Designing a nanobody against an aphid OTU domain protein

A tryptophan near the end of a helix is the most distinctive residue of this site on an OTU domain-containing protein from Macrosiphini aphids. Around it lie aliphatic side chains, a lysine and several loop asparagines.

Target sequence: MPKKSKPLTTPKKLIDVLGDGNCWYRCISLWINGSEEHHELVRLKLYQFFMTDNRVRAYVGDIDSYLDINPLNVIGTWATDVEIFATALMLNTNIYIYSDYHKSWQLFGKNGNYKDGVRVNENCLYMCHINRNHYSVVADVNDK

Starting nanobody: EVQLVESGGGLVQAGGSLRLSCVASGITIGNERMAWYRQPPGNERDWVATIVGGTTFYADSVKGRFTVSRDNAKNTLYLQMNSLEPEDTATYYCWDAVDGIWGQGTLVTVSS

The two are predicted to dock like this:
């Protein structure tokens, strides 16, 4: 059956979170329960998922070496595209990220797929990546 | 047309257990993001637990005591509440992300 999708336009409304190195996890906490305050729980859940999921292992290779450089279990450690990839798998949810640097939407798919320049709108997680160092939740997009 | 109906609340002694049910109609709950919230008397609605894509999250106050689960065949979300404390007294609400729909709530009273 053909799907009717609306194009994703630029973000209009953002719900911001504290910019303290935990912002990815604060955004996920906000999406999950309406509050950024449970970000440590999200970080712990992702760490546990990292240590046990075969798809993450296939993507990363040597998990221990990765964590030596990027210790995601340590509060304040910035999320990378690896954590974003793993989050989409853990939540079984597509994650769309608007990059204000690239002026485009990027897809981190729930099946481990990635795409730049996506224009699909669906009921899932939408984020904005600002100044290459901060994430906010997208609550609405502009009309076009 | 989408409805969430909670049940299973009641009066229980501290240390006891209850299982809450939330039956959905008008949607298939599948892997959708669903949650339990509670509103203690005279207070704001607090997050309790969320299930999304088979992953569960719990507020610190209930972790280890409460378990959220769902039965897709019955289109029902559950909250198993063990080791209940008087502070767990609240109206418990089921929530669904698809339409942002709340149930009507089921009252849980925990007596000492």
């Amino acid at each position: 059956m053909p799907k009717k999708s609306k194009p994703l336009t630029t973000p209009k409304k953002l719900i911001d979170v504290l910019g303290d190195g935990n912002c990815w996890y604060r955004c996920i906490s906000l999406w999950i329960n309406g509050s950024e305050e449970h970000h440590e729980l999200v970080r712990l859940k992702l760490y546990q998922f990292f240590m046990t999921d075969n798809r993450v292992r296939a993507y990363v290779g040597d998990i221990d070496s990765y964590l030596d450089i990027n210790p995601l279990n340590v509060i304040g450690t910035w999320a990378t595209d690896v954590e974003i990839f793993a989050t989409a798998l853990m939540l079984n949810t597509n994650i769309y990220i608007y990059s204000d640097y690239h002026k485009s939407w990027q897809l981190f798919g729930k099946n481990g797929n990635y795409k730049d320049g996506v224009r699909v709108n669906e009921n899932c997680l939408y984020m904005c990546h600002i100044n290459r160092n901060h994430y906010s939740v997208v609550a609405d997009v502009n009309d076009k | 047309e989408v409805q969430l109906v909670e049940s299973g609340g009641g009066l229980v002694q501290a240390g006891g257990s209850l299982r809450l049910s939330c039956v959905a109609s008008g949607i298939t709950i599948g892997n959708e993001r669903m949650a339990w919230y509670r509103q203690p008397p005279g207070n704001e609605r607090d997050w309790v637990a969320t299930i999304v894509g088979g992953t569960t999250f719990y507020a610190d106050s209930v972790k280890g005591r409460f378990t959220v689960s769902r039965d897709n065949a019955k289109n029902t979300l559950y909250l198993q509440m063990n080791s209940l404390e008087p502070e767990d007294t609240a109206t418990y609400y089921c929530w669904d992300a698809v339409d942002g729909i709340w149930g009507q709530g089921t009252l849980v009273t925990v007596s000492s």

All structures and outcomes here are computed rather than measured, with each effect judged by comparing predicted interfaces. Numbering is sequential along each chain and follows no antibody scheme.

At the start, the binder's CDR2 sets Phe57 against target Ile32, Val42, Lys45 and Leu91, while its Thr50, Thr55 and Thr56 make hydrogen bonds. Binder Arg33 and Val52 lean on target Trp31, and framework residues Tyr37 and Trp47 meet target Asn33.

The first step is Y58H in CDR2. All told, this variant is predicted to bind the target more strongly, and it becomes the baseline. Tyrosine and histidine both only graze target Leu41, so the local contacts don't explain the gain. A new hydrogen bond from the backbone of binder Val98 to target Asn123 may contribute.

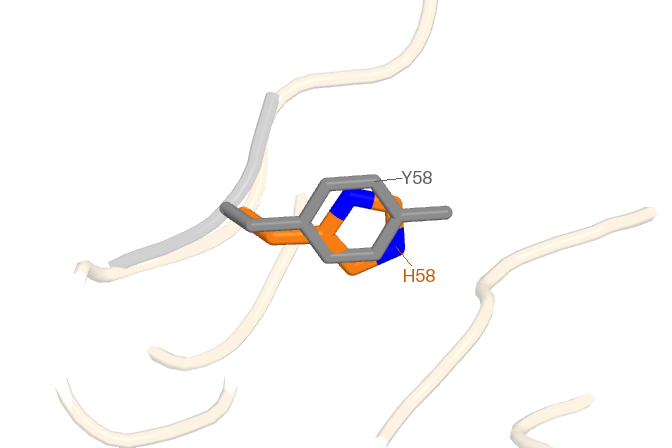
Y58H, with the old side chain gray and the new one orange; target residues, blue in close-ups, are too distant to be drawn here. These views use one predicted model apiece and draw its polar contacts as dashes; the description keeps to bonds found in a majority of the models.

Next come N31P and R33L in CDR1, with G54N in CDR2. Honestly, the mutant looks like a step backward in predicted binding. Binder Leu33 rests on target Ile32, giving up arginine's packing and hydrogen bond with target Trp31. The bonds from binder Tyr37 and Val98 also go. Binder positions 31 and 54 stay peripheral, so R33L is a plausible but unproven cause.

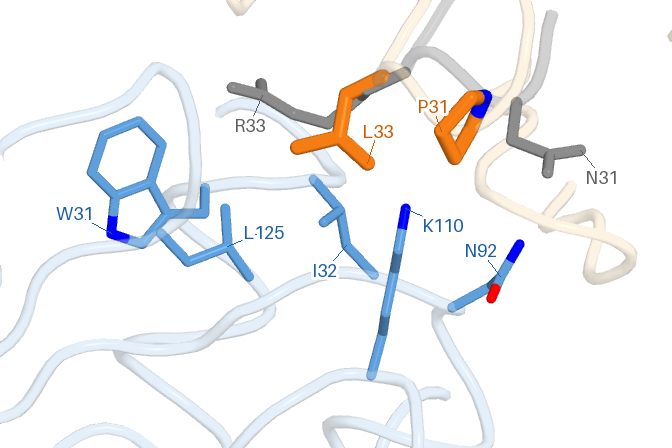
R33L and N31P with target Trp31, Ile32 and Asn92.

Incorporating F57W in CDR2 is expected to reduce affinity. Tryptophan keeps all of phenylalanine's partners and adds target Met90, but binder Thr55 loses its bond to that residue's backbone, and binder Val52 leaves target Leu91. The larger ring probably crowds its neighbours in this hydrophobic patch.

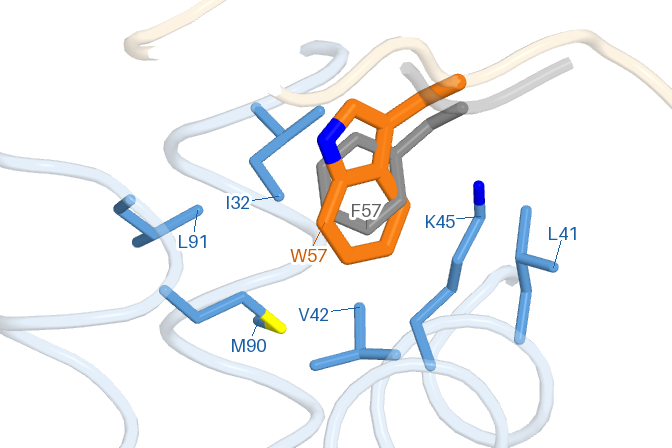
F57W among target Ile32, Leu41, Val42, Lys45, Met90 and Leu91.

With V98Q in CDR3, modelled binding parallels the baseline, and the substitution is not kept. The backbone hydrogen bond to target Asn123 fades to a light touch, and binder Val52 again leaves target Leu91. Apparently neither contact is decisive here.

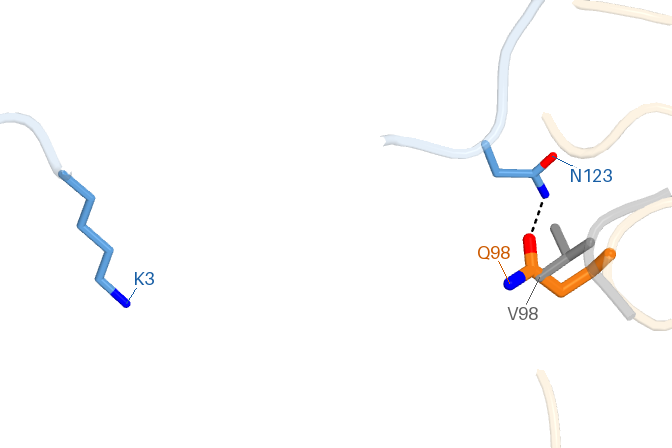
V98Q with target Lys3 and Asn123.

Predicted affinity after N31I, F57Y and A97P, one in each CDR, stands far below that of the baseline. The variant cannot be placed reliably, so there are no new contacts to read. Tyrosine might push a hydroxyl into the greasy patch around binder Phe57, and proline might distort CDR3.

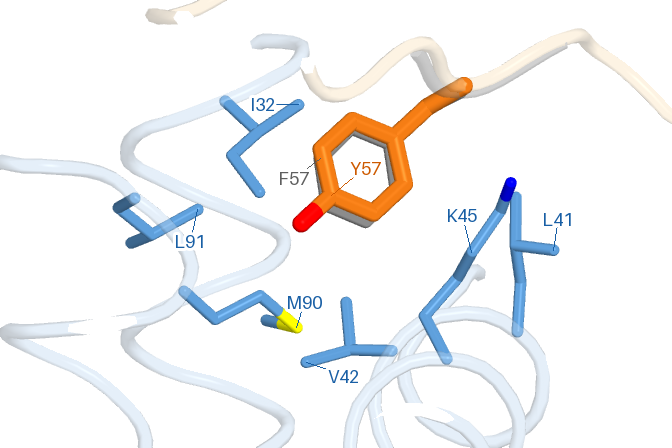
F57Y laid onto the earlier pose, with target Ile32, Val42, Lys45 and Leu91.

The next step combines N31Y in CDR1 with G53L and T55V in CDR2. All told, the variant is predicted to bind far more weakly, and its position is uncertain. Binder Gly53 had just brushed target Leu91 and Asn92, where leucine may not fit. Valine also cannot make threonine's bond to the target Met90 backbone, but these effects aren't separated.

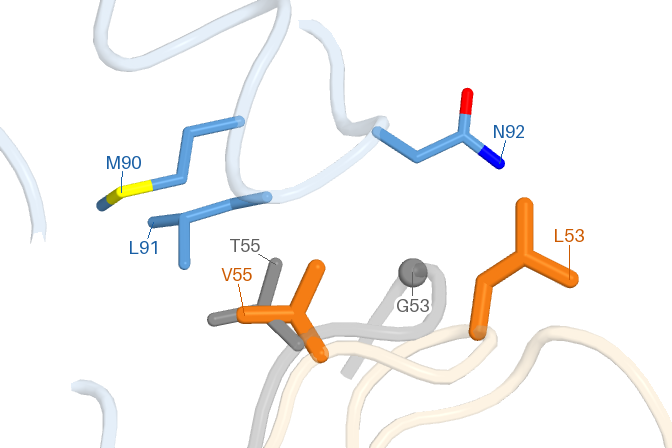
G53L and T55V with target Met90, Leu91 and Asn92.

Now take N31P in CDR1 with V98Q and D99S in CDR3. Honestly, this mutant looks like an improvement in predicted binding, and all three substitutions join Y58H in the baseline. The contacts don't say why: binder Pro31 skims target Asn92 as asparagine did, binder Gln98 loses the bond to target Asn123, and binder position 99 still has no steady partner. Since V98Q alone was neutral, a stiffer CDR1 or the removal of a negative charge may be helping.

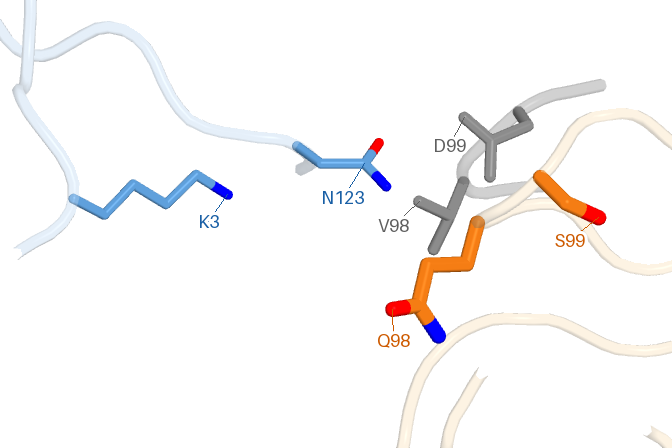
V98Q and D99S with target Lys3 and Asn123.

Incorporating E32N in CDR1 is predicted to reduce affinity. Binder Glu32 only just reaches target Asn123, and the shorter, neutral asparagine has no lasting contact. That small loss hardly explains the result, though charge or loop shape could matter.

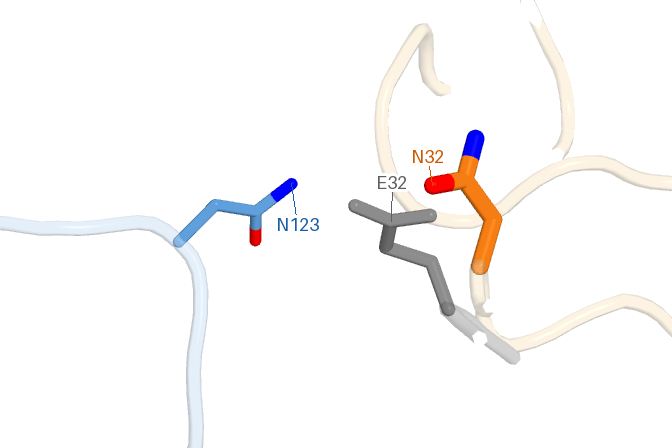
E32N beside target Asn123.

With V52I, G53A and F57W, all in CDR2, computed binding underperforms the baseline by a wide margin. Binder positions 52 and 53 both lose touch with target Leu91. The new tryptophan trades target Leu41 for Met90, which binder Thr55 no longer lies against. Three larger side chains probably overfill this area, in line with F57W alone.

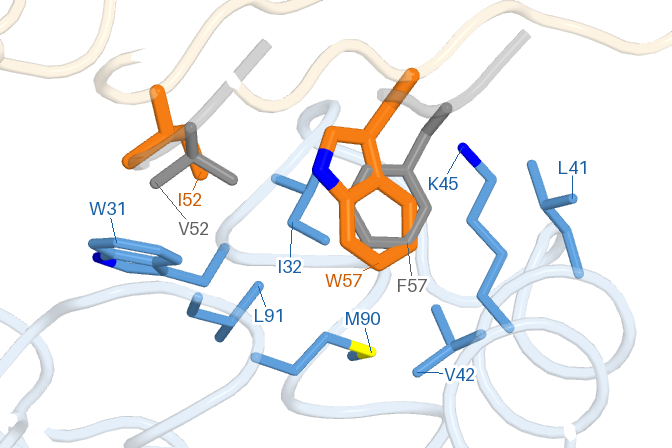
F57W and V52I with target Trp31, Ile32, Leu41, Met90 and Leu91.

After P31Q, F57Y and A97H, spread over the three CDRs, expected affinity stands far below the baseline's. No dependable binding geometry emerges. The tyrosine hydroxyl is again a suspect, as is a bulky, polar histidine where binder Ala97 sat lightly against target Asn123.

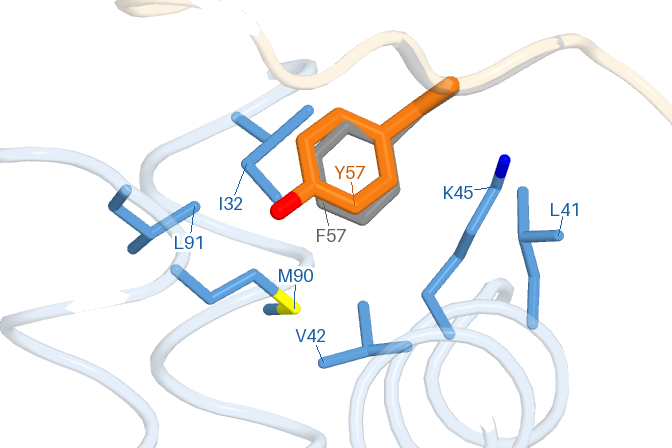
F57Y laid onto the earlier pose, with target Ile32, Leu41, Val42 and Lys45.

Then come R33I in CDR1, T55V in CDR2 and A97V in CDR3. All told, the variant is predicted to bind far more strongly, and it becomes the baseline. Binder Ile33 leaves target Trp31 for Ile32 and Thr93, while binder Val97 now covers target Trp31 and Ile32. Binder Val55 gives up threonine's hydrogen bond and sits against target Lys45 and Met90.

The nanobody also shifts. Its Pro31 backbone bonds to target Asn92, and its Tyr37 switches from the backbone of target Asn33 to that of Gly34. Compact, branched hydrophobic side chains seem to match this largely nonpolar surface well enough to repay the lost hydrogen bonds, although the credit belongs to the three together.

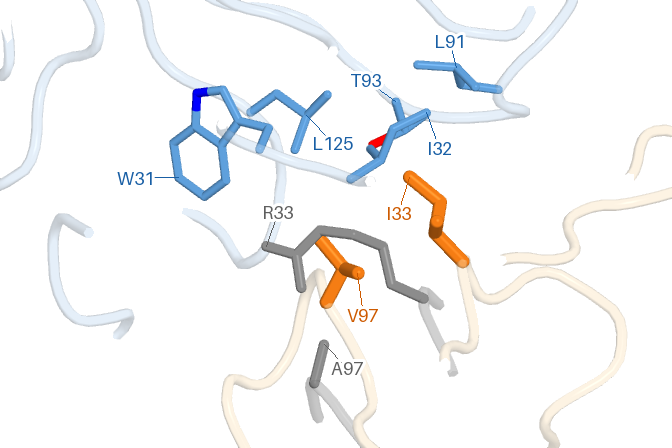
R33I and A97V with target Trp31, Ile32, Leu91, Thr93 and Leu125.

The following step puts P31T and I33W in CDR1 and F57Y in CDR2. Honestly, the prediction looks like a long step backward, with no trustworthy placement. Tryptophan may be too large for the spot binder Ile33 fills against target Ile32 and Thr93. Tyrosine at binder position 57 has now appeared in three heavy losses, though never alone.

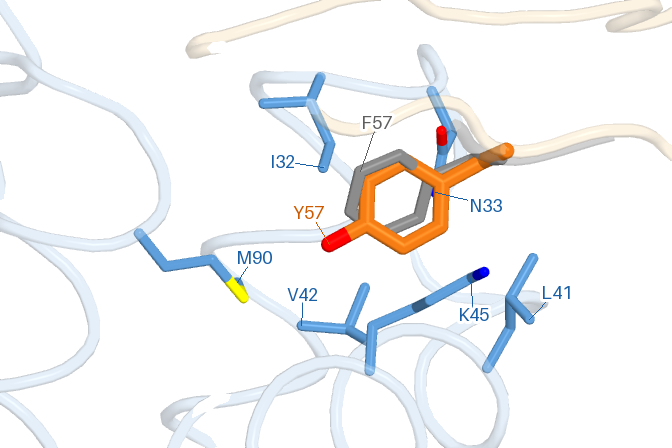
F57Y with target Ile32, Asn33, Leu41, Val42 and Lys45.

Incorporating T50E, T56R and F57I in CDR2 is expected to reduce affinity sharply. The complex is too uncertain to interpret. In the baseline, binder Thr50 hydrogen-bonds to target Asn33 and the target Ile32 backbone, a close fit that a longer, charged glutamate is unlikely to reproduce. Isoleucine also lacks the flat face of binder Phe57.

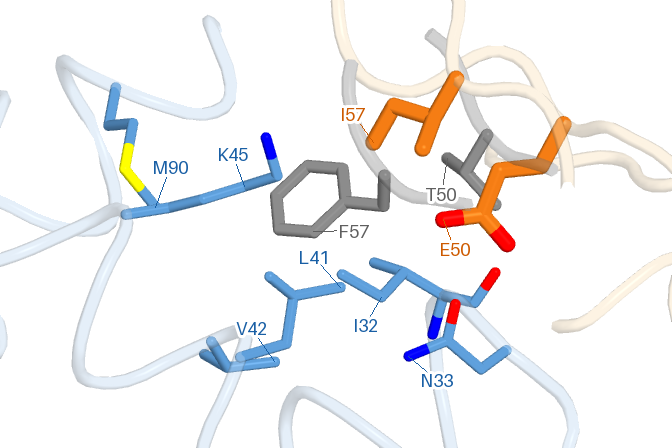
F57I and T50E with target Ile32, Asn33, Val42 and Lys45.

With I33R, V52T and Q98N, one per CDR, modelled binding falls far short of the baseline, and no clear pose is found. Arginine was accommodated at binder position 33 earlier, but may no longer fit now that binder Val97 occupies target Trp31. Threonine would also bring a hydroxyl toward target Leu91, and asparagine may be too short to lie against target Asn123.

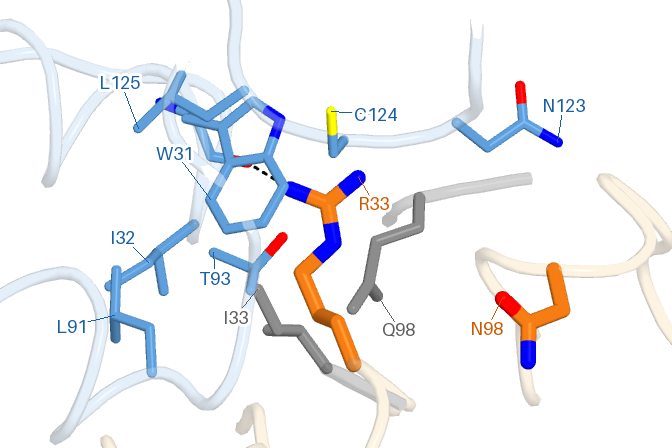
I33R and Q98N with target Trp31, Ile32, Thr93 and Asn123.

Predicted affinity after F57Q and H58L in CDR2, plus Q98M in CDR3, stands far below that of the baseline. Without a reliable structure, my best guess is that polar glutamine cannot replace the ring lying on target Ile32, Leu41 and Val42. The other two positions had much less contact to lose.

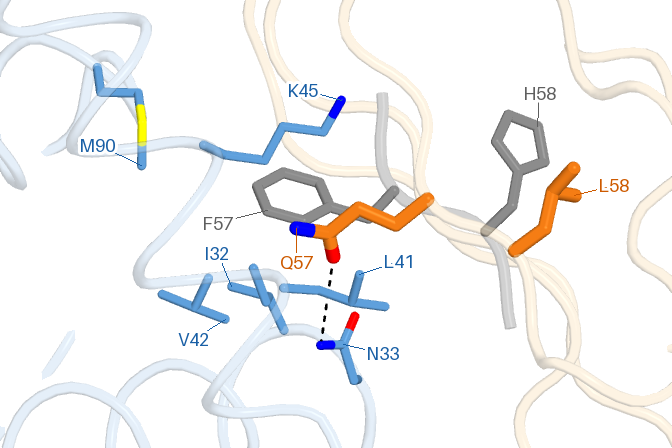
F57Q and H58L with target Ile32, Leu41, Val42 and Lys45.

Next is T28I, alone in CDR1. All told, the variant is computed to bind far more weakly. Neither side chain touches the target steadily, yet binder Pro31 loses its backbone bond to target Asn92, while binder Gln98 gains one to target Thr93. The effect looks indirect, perhaps through the shape of CDR1.

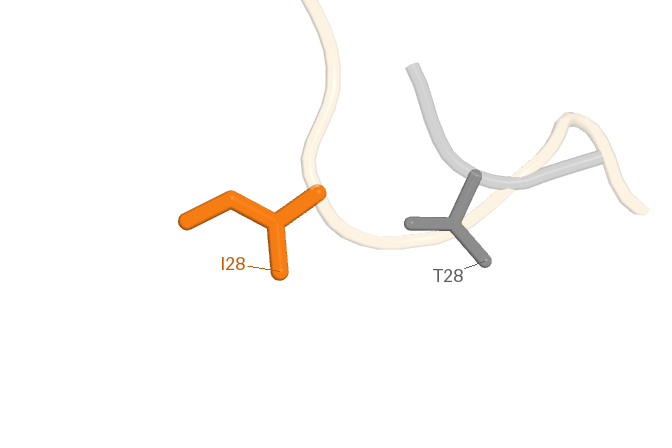
T28I, with the old binder laid onto the new pose and no target residue close enough to draw.

Another step pairs V52K and F57S in CDR2 with S99M in CDR3. Honestly, the mutant looks like a major setback in predicted affinity, and it has no settled pose. Lysine would put a charge where binder Val52 meets target Leu91, and serine would leave most of the phenylalanine's space empty. Either could undermine the hydrophobic contact.

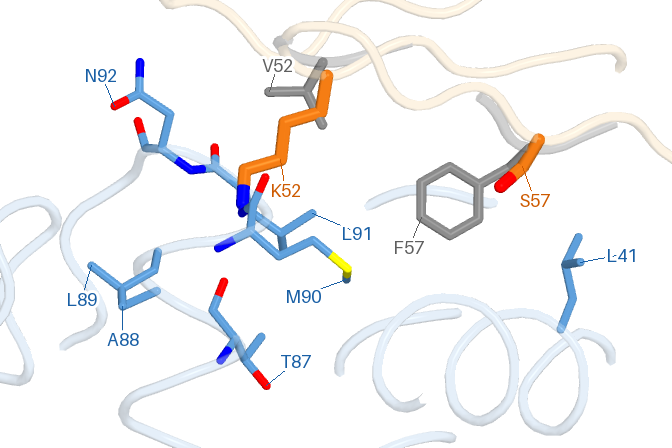
F57S and V52K laid onto the earlier pose, with target Leu41, Met90, Leu91 and Asn92.

Incorporating V52F and T56Q in CDR2, with V97F in CDR3, is predicted to reduce affinity greatly. Both rings find new partners: binder Phe52 adds target Lys45 and Met90, and binder Phe97 trades target Trp31 for Thr93 and Leu125. But the nanobody moves, losing hydrogen bonds to target Gly34, Lys45 and Asn92 while gaining others to target Asn33 and His38. The added bulk probably forces a poorer overall fit.

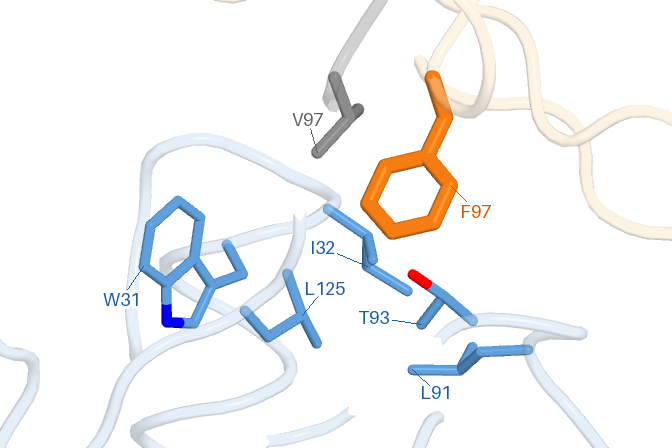
V97F with target Trp31, Ile32, Leu91, Thr93 and Leu125.

The best design overall carries N31P, R33I, T55V, Y58H, A97V, V98Q and D99S. It is predicted to bind far better than the starting nanobody, with a confidently modelled interface.

Final sequence: EVQLVESGGGLVQAGGSLRLSCVASGITIGPEIMAWYRQPPGNERDWVATIVGGVTFHADSVKGRFTVSRDNAKNTLYLQMNSLEPEDTATYYCWDVQSGIWGQGTLVTVSS

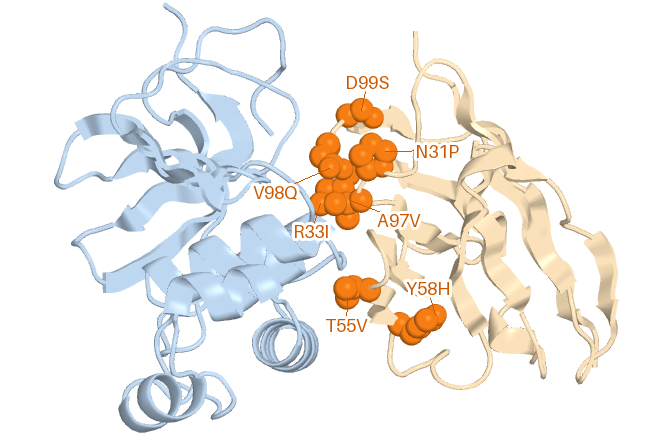
The final complex, with the target pale blue, the binder pale orange and side chains that differ from the start as orange spheres.

For this target, the predictions favor a closely fitted hydrophobic centre. On the binder, that means Ile33 and Val97 over the target's Trp31, Ile32 and Thr93, valines at 52 and 55 over its Leu91, Met90 and Lys45, and Phe57 against its Ile32, Leu41, Val42 and Lys45. Every variant replacing that phenylalanine fares worse, although only tryptophan is tested alone.

Around this centre, they favor hydrogen bonds that mostly involve backbone: binder Tyr37, Trp47 and Thr50 to the target's Ile32 to Gly34 stretch, binder Thr56 to target Lys45, and binder Pro31 to target Asn92. Binder Thr28, Glu32 and His58 are also preferred to the alternatives seen, despite little direct contact. With the caution that most evidence comes from combined substitutions, the things to avoid are large side chains at binder positions 52, 53 and 97, a bulky ring at 33, and new polar or charged groups in the hydrophobic centre.